Client: The target is a DUF4259 domain-containing protein from Hymenobacter: MAAWGPYNFDNDDATNFAGDFMNTGSEVMLLEALVAAAEEEAHVEAETALPALAAAEIVAAWRGHPGTDFLPGLLPMVQRLDISDDEELVELAQQAVEAILKDSEPRDMWTENKQLDTWEAAQKDLLARLDAEPNP

The starting minibinder is: SQQLEQQIEADERKDEEIKRRVMKILKKLRASGKELEKALAFLREFLRRRRERQRRFRRLRQQ

The predicted pose of the binder on its target:
């Protein structure tokens, strides 16, 4: 896992996912990444967890709540999407983030690197932004 | 044996729930026919692997 920090775009998997999303505009990509993590009943490996966290950040931004570290090039695209109240997608994103918080390879790595508190705070902030009402 | 059958039925209900949830979201998303085909293939493979894990888990739990 090539990562330079604990925030959700601080790794190659997330930035590659975001790049693919920017090139395609594929909303289905978000669904696939999120369900893979959300419905995992065991340990979530990095190759599943990191794209899912990027997808969840995109969903939060789609609802008007981008994180401060959101990729600048991605924000204009996401703000032009027609976001209706798709509560199922938001709930799936929340479930994915919760599964990753509970038991995942990124969690283990940031525990070992003594940055678990920062990483957990980032995911809890993401959950709060997902729970917020849509903001145009 | 009855316990095992109940576990298998519960796992099958969960699979159908996942399928229904994914299909509900897919109907609301903008997807090309090609993207839809890929999403359905993804879903089929995801559920296949989940069933395999559940079979292994049931074996371990009975030991």
């Amino acid at each position: 896992m090539a990562a330079w920090g604990p925030y959700n775009f601080d790794n190659d998997d997330a930035t590659n996912f975001a790049g693919d999303f920017m090139n395609t505009g594929s909303e289905v990509m978000l669904l696939e990444a999120l369900v893979a993590a959300a419905e995992e009943e065991a340990h979530v490996e990095a190759e599943t967890a990191l794209p899912a966290l990027a997808a969840a950040e995109i969903v939060a931004a789609w609802r008007g709540h981008p994180g401060t570290d959101f990729l600048p090039g991605l924000l204009p695209m996401v703000q032009r999407l027609d976001i209706s109240d798709d509560e199922e997608l938001v709930e799936l994103a929340q479930q994915a983030v919760e599964a990753i918080l509970k038991d995942s390879e990124p969690r283990d790595m940031w525990t070992e690197n003594k940055q678990l508190d920062t990483w957990e705070a980032a995911q809890k902030d993401l959950l709060a932004r997902l729970d917020a009402e849509p903001n145009p | 044996s009855q316990q095992l059958e109940q576990q298998i039925e519960a796992d099958e209900r969960k699979d159908e729930e996942i399928k229904r949830r994914v299909m509900k979201i897919l109907k609301k998303l903008r997807a090309s026919g090609k993207e839809l085909e890929k999403a359905l293939a993804f879903l089929r493979e995801f559920l296949r692997r989940r069933r395999e894990r559940q079979r292994r888990f049931r074996r371990l739990r009975q030991q």

All structures and binding outcomes here are computational predictions, not measurements.

What happens with I25N, E35D, K38Q and R53L together? On the target, these positions respectively pack against Leu31, Glu88 and Leu89, hydrogen-bond to Ser26, graze Glu32, and pair with Glu40.

Consultant: Predicted binding is greatly reduced, with no reliable pose. Putting polar asparagine against the target's leucines may be costly, but no single mutation can be blamed.

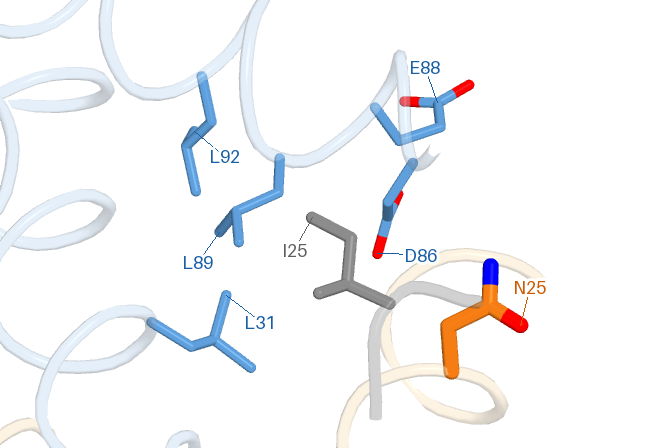
I25N overlaid on the earlier pose near target Leu31, Glu88 and Leu89, with the old side chain gray, the new one orange and target residues blue. The close-ups each come from a single predicted structure, whose polar contacts are dashed; the text counts only contacts that most of the models share.

Client: What about R58A? The binder's Arg58 has no lasting target contact.

Consultant: Predicted binding is essentially unchanged. Alanine makes no steady contact either, so this side chain seems dispensable. The starting design remains the current lead.

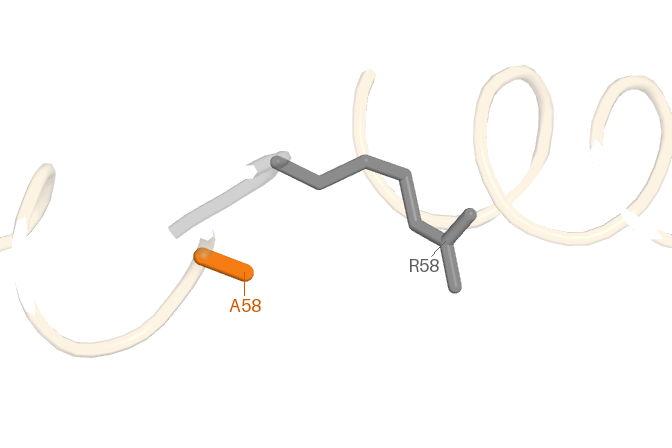
R58A, with no target residue close enough to draw.

Client: And E35K? This loop glutamate hydrogen-bonds to target Ser26 and rests against Val28.

Consultant: It comes out far behind in the prediction, without a dependable pose. Lysine cannot accept a hydrogen bond as glutamate does, which may cost the loop its anchor.

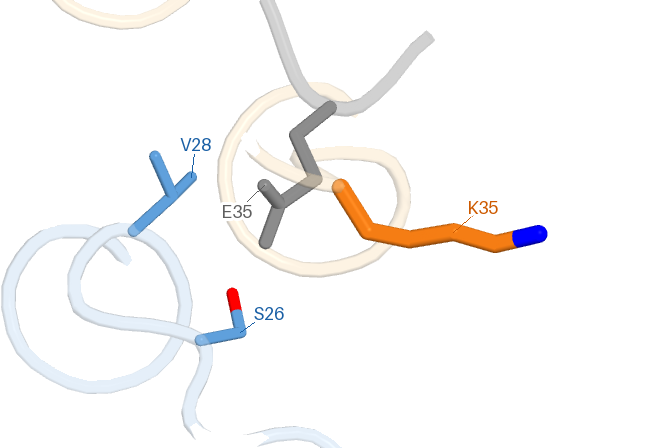
E35K overlaid on the earlier pose beside target Ser26 and Val28.

Client: How does A39E fare? Ala39, in the binder's second helix, only brushes target Val28 and Glu32.

Consultant: It is predicted to destabilize the complex severely, leaving the placement uncertain. Glutamate may crowd this spot or repel the target's Glu32.

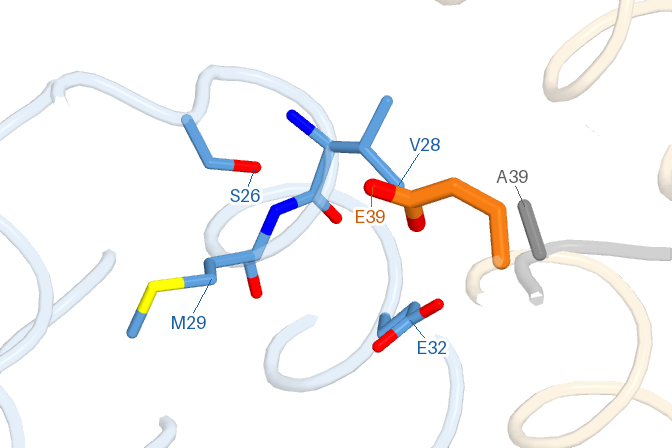
A39E overlaid on the earlier pose near target Val28 and Glu32.

Client: What does R21Y do? Arg21, in the binder's first helix, forms salt bridges with target Glu39 and Glu88, lies against Leu92 and hydrogen-bonds to Gln95.

Consultant: This is expected to be a much weaker binder, and no clear pose emerges. Tyrosine probably lacks the charge and flexibility this acidic patch suits.

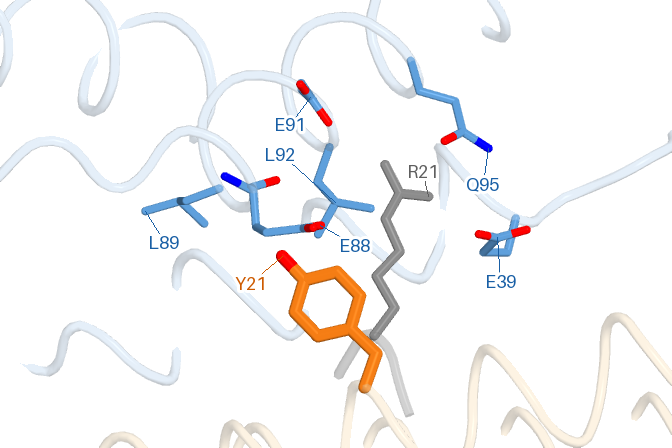
R21Y overlaid on the earlier pose among target Glu39, Glu88, Leu92 and Gln95.

Client: And I25W, replacing the isoleucine against target Leu31, Glu88 and Leu89?

Consultant: Predicted binding falls sharply. Tryptophan touches target Glu27, Leu31 and Leu89, but the binder shifts, losing contacts with target Val35, Ala36 and Glu40. The ring is probably too bulky.

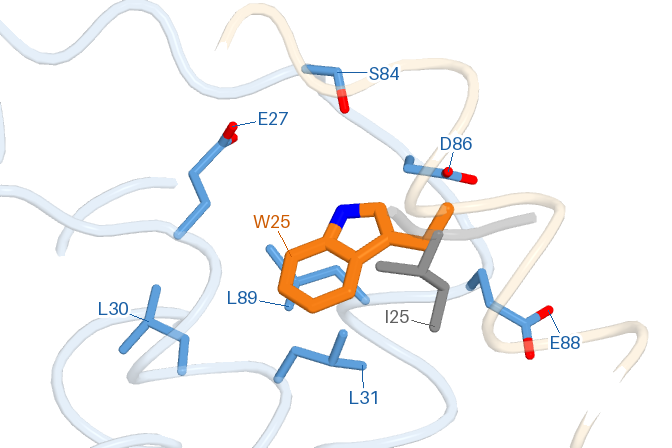
I25W near target Glu27, Leu31 and Leu89.

Client: What about F42I? Phe42, in the binder's second helix, sits against target Glu32 and Val35.

Consultant: The candidate lands far behind in the prediction, with no trustworthy pose. Isoleucine is hydrophobic too, so the ring's reach and flat shape probably matter.

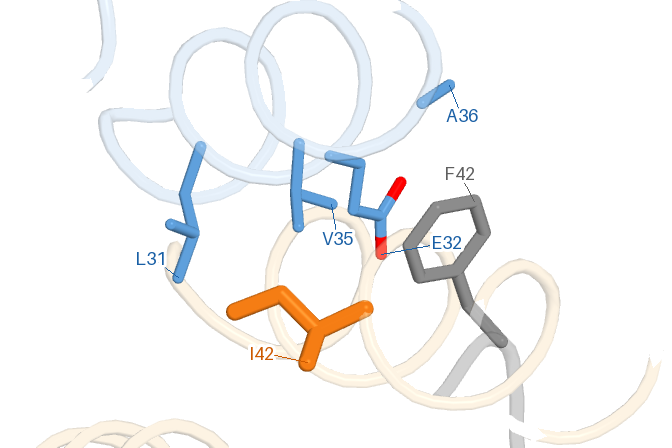
F42I overlaid on the earlier pose near target Glu32 and Val35.

Client: And A39K, at the alanine that grazes target Val28 and Glu32?

Consultant: Predicted binding is greatly reduced, and the pose is unresolved. Since both charges fare badly here, lack of room is the likelier explanation.

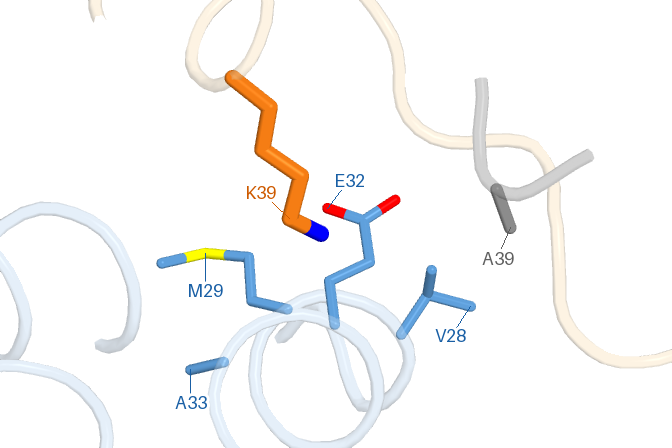
A39K overlaid on the earlier pose near target Val28 and Glu32.

Client: How about E35L, changing the glutamate that meets target Ser26 and Val28?

Consultant: A much weaker binder is expected, with no settled pose. Leucine could suit the target's valine but cannot hydrogen-bond, again suggesting that glutamate's polar tip matters.

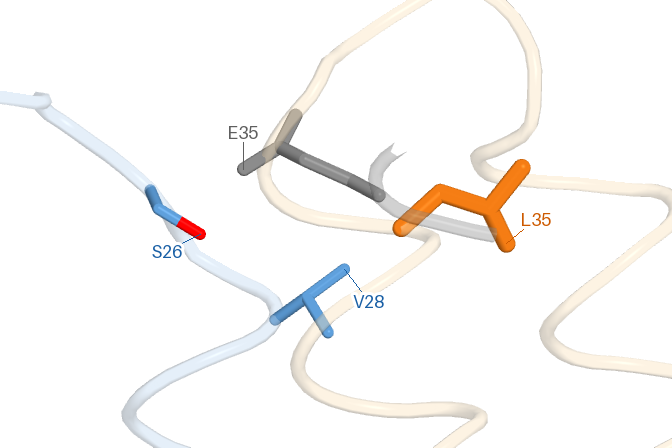
E35L overlaid on the earlier pose beside target Ser26 and Val28.

Client: What does F57Y do? Phe57, near the binder's C-terminus, has no consistent target contact.

Consultant: Predicted binding is improved, making this the current lead. Tyrosine also lacks a steady contact here, and binder Phe46 loses touch with target Ala36, so the contacts do not explain the gain.

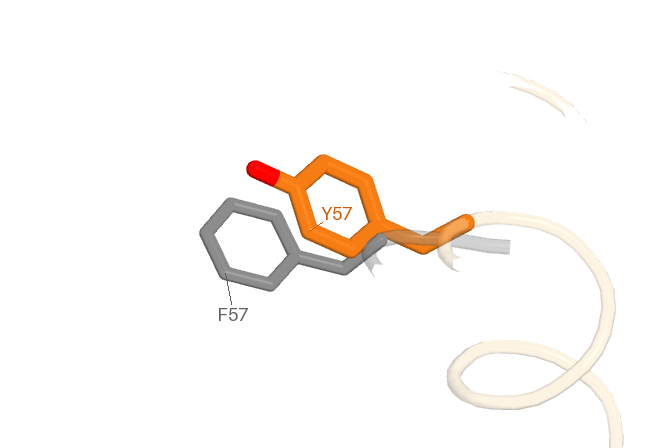
F57Y, with no target residue close enough to draw.

Client: And K38A? In the current lead, Lys38 forms a salt bridge with target Glu32.

Consultant: It comes out ahead in the prediction and becomes the current lead, keeping F57Y. Ala38 nestles against target Val28 and the pose shifts. Binder Lys14 and Arg21 give up salt bridges to target Glu39, while Lys14 hydrogen-bonds to the backbone of target Ala38. The smaller side chain may let the helix seat better.

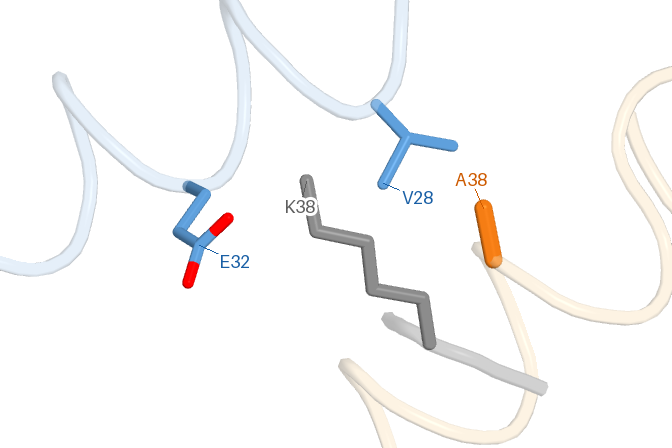
K38A near target Val28 and Glu32.

Client: What about L29M? Binder Leu29 lightly touches target Glu27, Val28 and Ser84.

Consultant: It is predicted to destabilize the complex strongly. Methionine packs against target Glu27, Val28, Leu31 and Leu89, but the binder moves. Its Lys14 and Arg21 regain their salt bridges to target Glu39, while Lys14 loses its backbone hydrogen bonds. The extra packing may come at the expense of the overall fit.

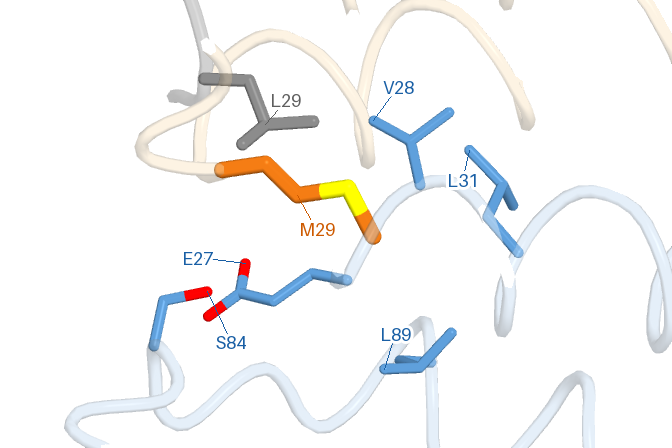
L29M among target Glu27, Val28, Leu31 and Leu89.

Client: How do E17L, L26Y, E35Q and R53Y fare together? Binder Glu17 skims target Gln95, Leu26 contacts Leu31, Glu35 hydrogen-bonds to Ser26 and the Glu27 and Val28 backbone, and Arg53 now pairs with Glu39.

Consultant: Predicted binding drops steeply, with no credible pose. Glutamine may hold the target's backbone less well than charged glutamate, but the four effects cannot be separated.

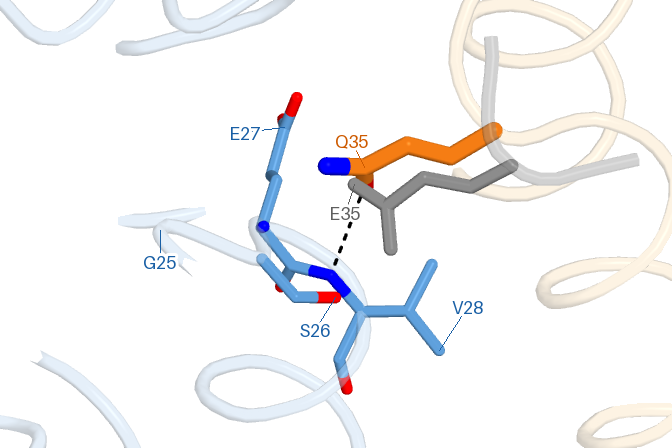
E35Q beside target Ser26, Glu27 and Val28.

Client: And R53Y alone, replacing the arginine paired with target Glu39?

Consultant: It also finishes far behind in the prediction. Tyrosine finds no steady partner, so the lost salt bridge is the likely cause. This mutation could have been enough to sink the previous candidate.

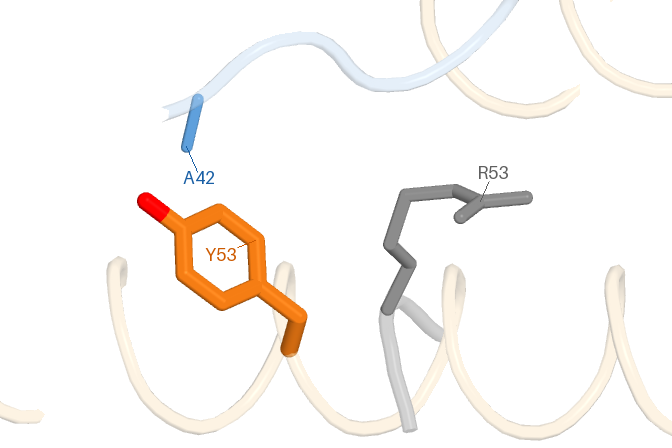
R53Y near target Ala42, with the old binder overlaid on the new pose.

Client: What about E17D, R21K, E45R and Q62A? Binder Glu17 grazes target Gln95, while Arg21 pairs with Glu88 and Glu91 and touches Leu92. Binder Glu45 and Gln62 have no steady contacts.

Consultant: This is expected to be a stronger binder, and all four mutations join the current lead. Asp17 and Lys21 hydrogen-bond to target Gln95, and Lys21 keeps the packing and the Glu91 salt bridge. Arg45 pairs with target Glu32, while Ala62 stays clear. Swapping an acid for a base near this acidic surface plausibly helps, though no mutation is isolated.

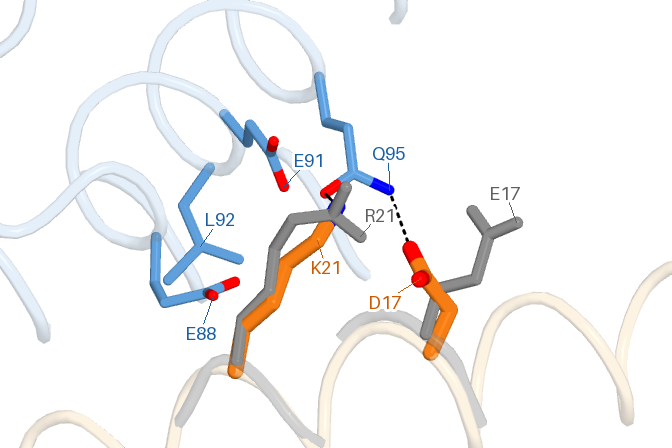
R21K and E17D near target Glu88, Glu91, Leu92 and Gln95.

Client: And D11H, L29Y, K34E and F42P? Binder Asp11 lies against target Glu41, Leu29 brushes Glu27 and Val28, Lys34 pairs with Asp82, and Phe42 covers Leu31, Glu32 and Val35.

Consultant: Predicted binding is much reduced, and no convincing pose forms. Proline may break the binder's helix and Glu34 may repel target Asp82, but their shares are unknown.

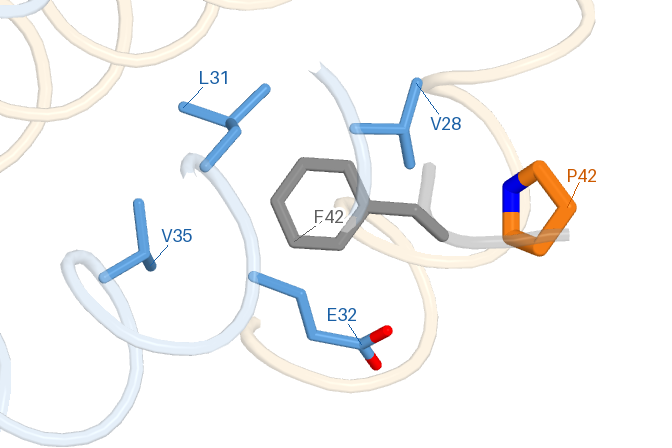
F42P overlaid on the earlier pose near target Leu31, Glu32 and Val35.

Client: What does F46R do? Binder Phe46 rests on target Val35.

Consultant: It comes out behind in the prediction. Arg46 forms a salt bridge with target Glu39, but binder Arg49 and Arg53 stop packing against that residue. The design probably trades useful hydrophobic cover for a third arginine competing for one glutamate.

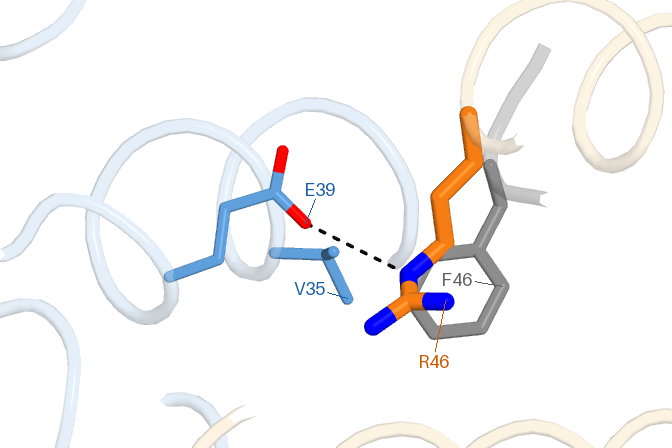
F46R near target Val35 and Glu39.

Client: How about Q6R, D11L, K21R and K27D? Binder Gln6 and Lys27 have no steady contacts, Asp11 sits by target Glu41, and Lys21 meets Glu88, Glu91, Leu92 and Gln95.

Consultant: Predicted binding is about the same, so the current lead stands. Leu11 touches target Glu41 without the like-charge clash, and Arg21 pairs with Glu88 instead of Glu91. Arg6 and Asp27 stay off the interface. The effects may be small or may cancel.

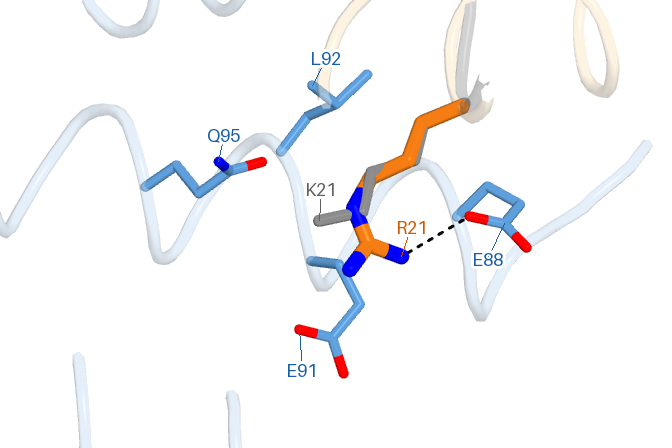
K21R among target Glu88, Glu91, Leu92 and Gln95.

Client: Which design is best overall?

Consultant: The one carrying F57Y, K38A, E17D, R21K, E45R and Q62A is predicted to bind far better than the start, with a confidently modelled interface: SQQLEQQIEADERKDEDIKRKVMKILKKLRASGKELEAALAFLRRFLRRRRERQRRYRRLRAQ

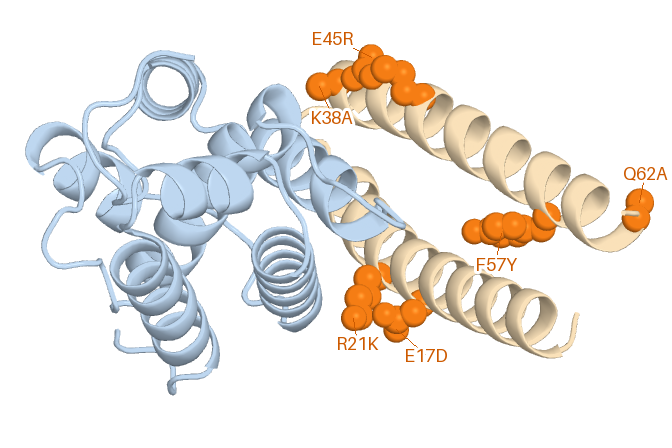
The final complex, with the target pale blue, the binder pale orange and side chains that differ from the start as orange spheres.

Client: What does this target want from a binder?

Consultant: The predictions favor snug hydrophobic packing ringed by positive charge. Binder Ile25, Phe42 and Phe46 cover the target's Leu31, Val35 and Leu89, while alanines suit binder positions 38 and 39 beside target Val28. The binder's loop Glu35 holds target Ser26 and the neighboring backbone.

Around that core, the predictions favor lysine or arginine at binder position 21, facing target Glu88 and Glu91, and arginine at 53, facing Glu39. Binder Lys34 and Arg45 add salt bridges to target Asp82 and Glu32. Tyrosine is preferred at binder position 57, where it hydrogen-bonds to target Glu41 in the final model.

The predictions disfavor tryptophan at binder position 25, methionine at 29, long charged side chains at 39, tyrosine at 21 or 53, and replacing Glu35 or either core phenylalanine, even for a new salt bridge.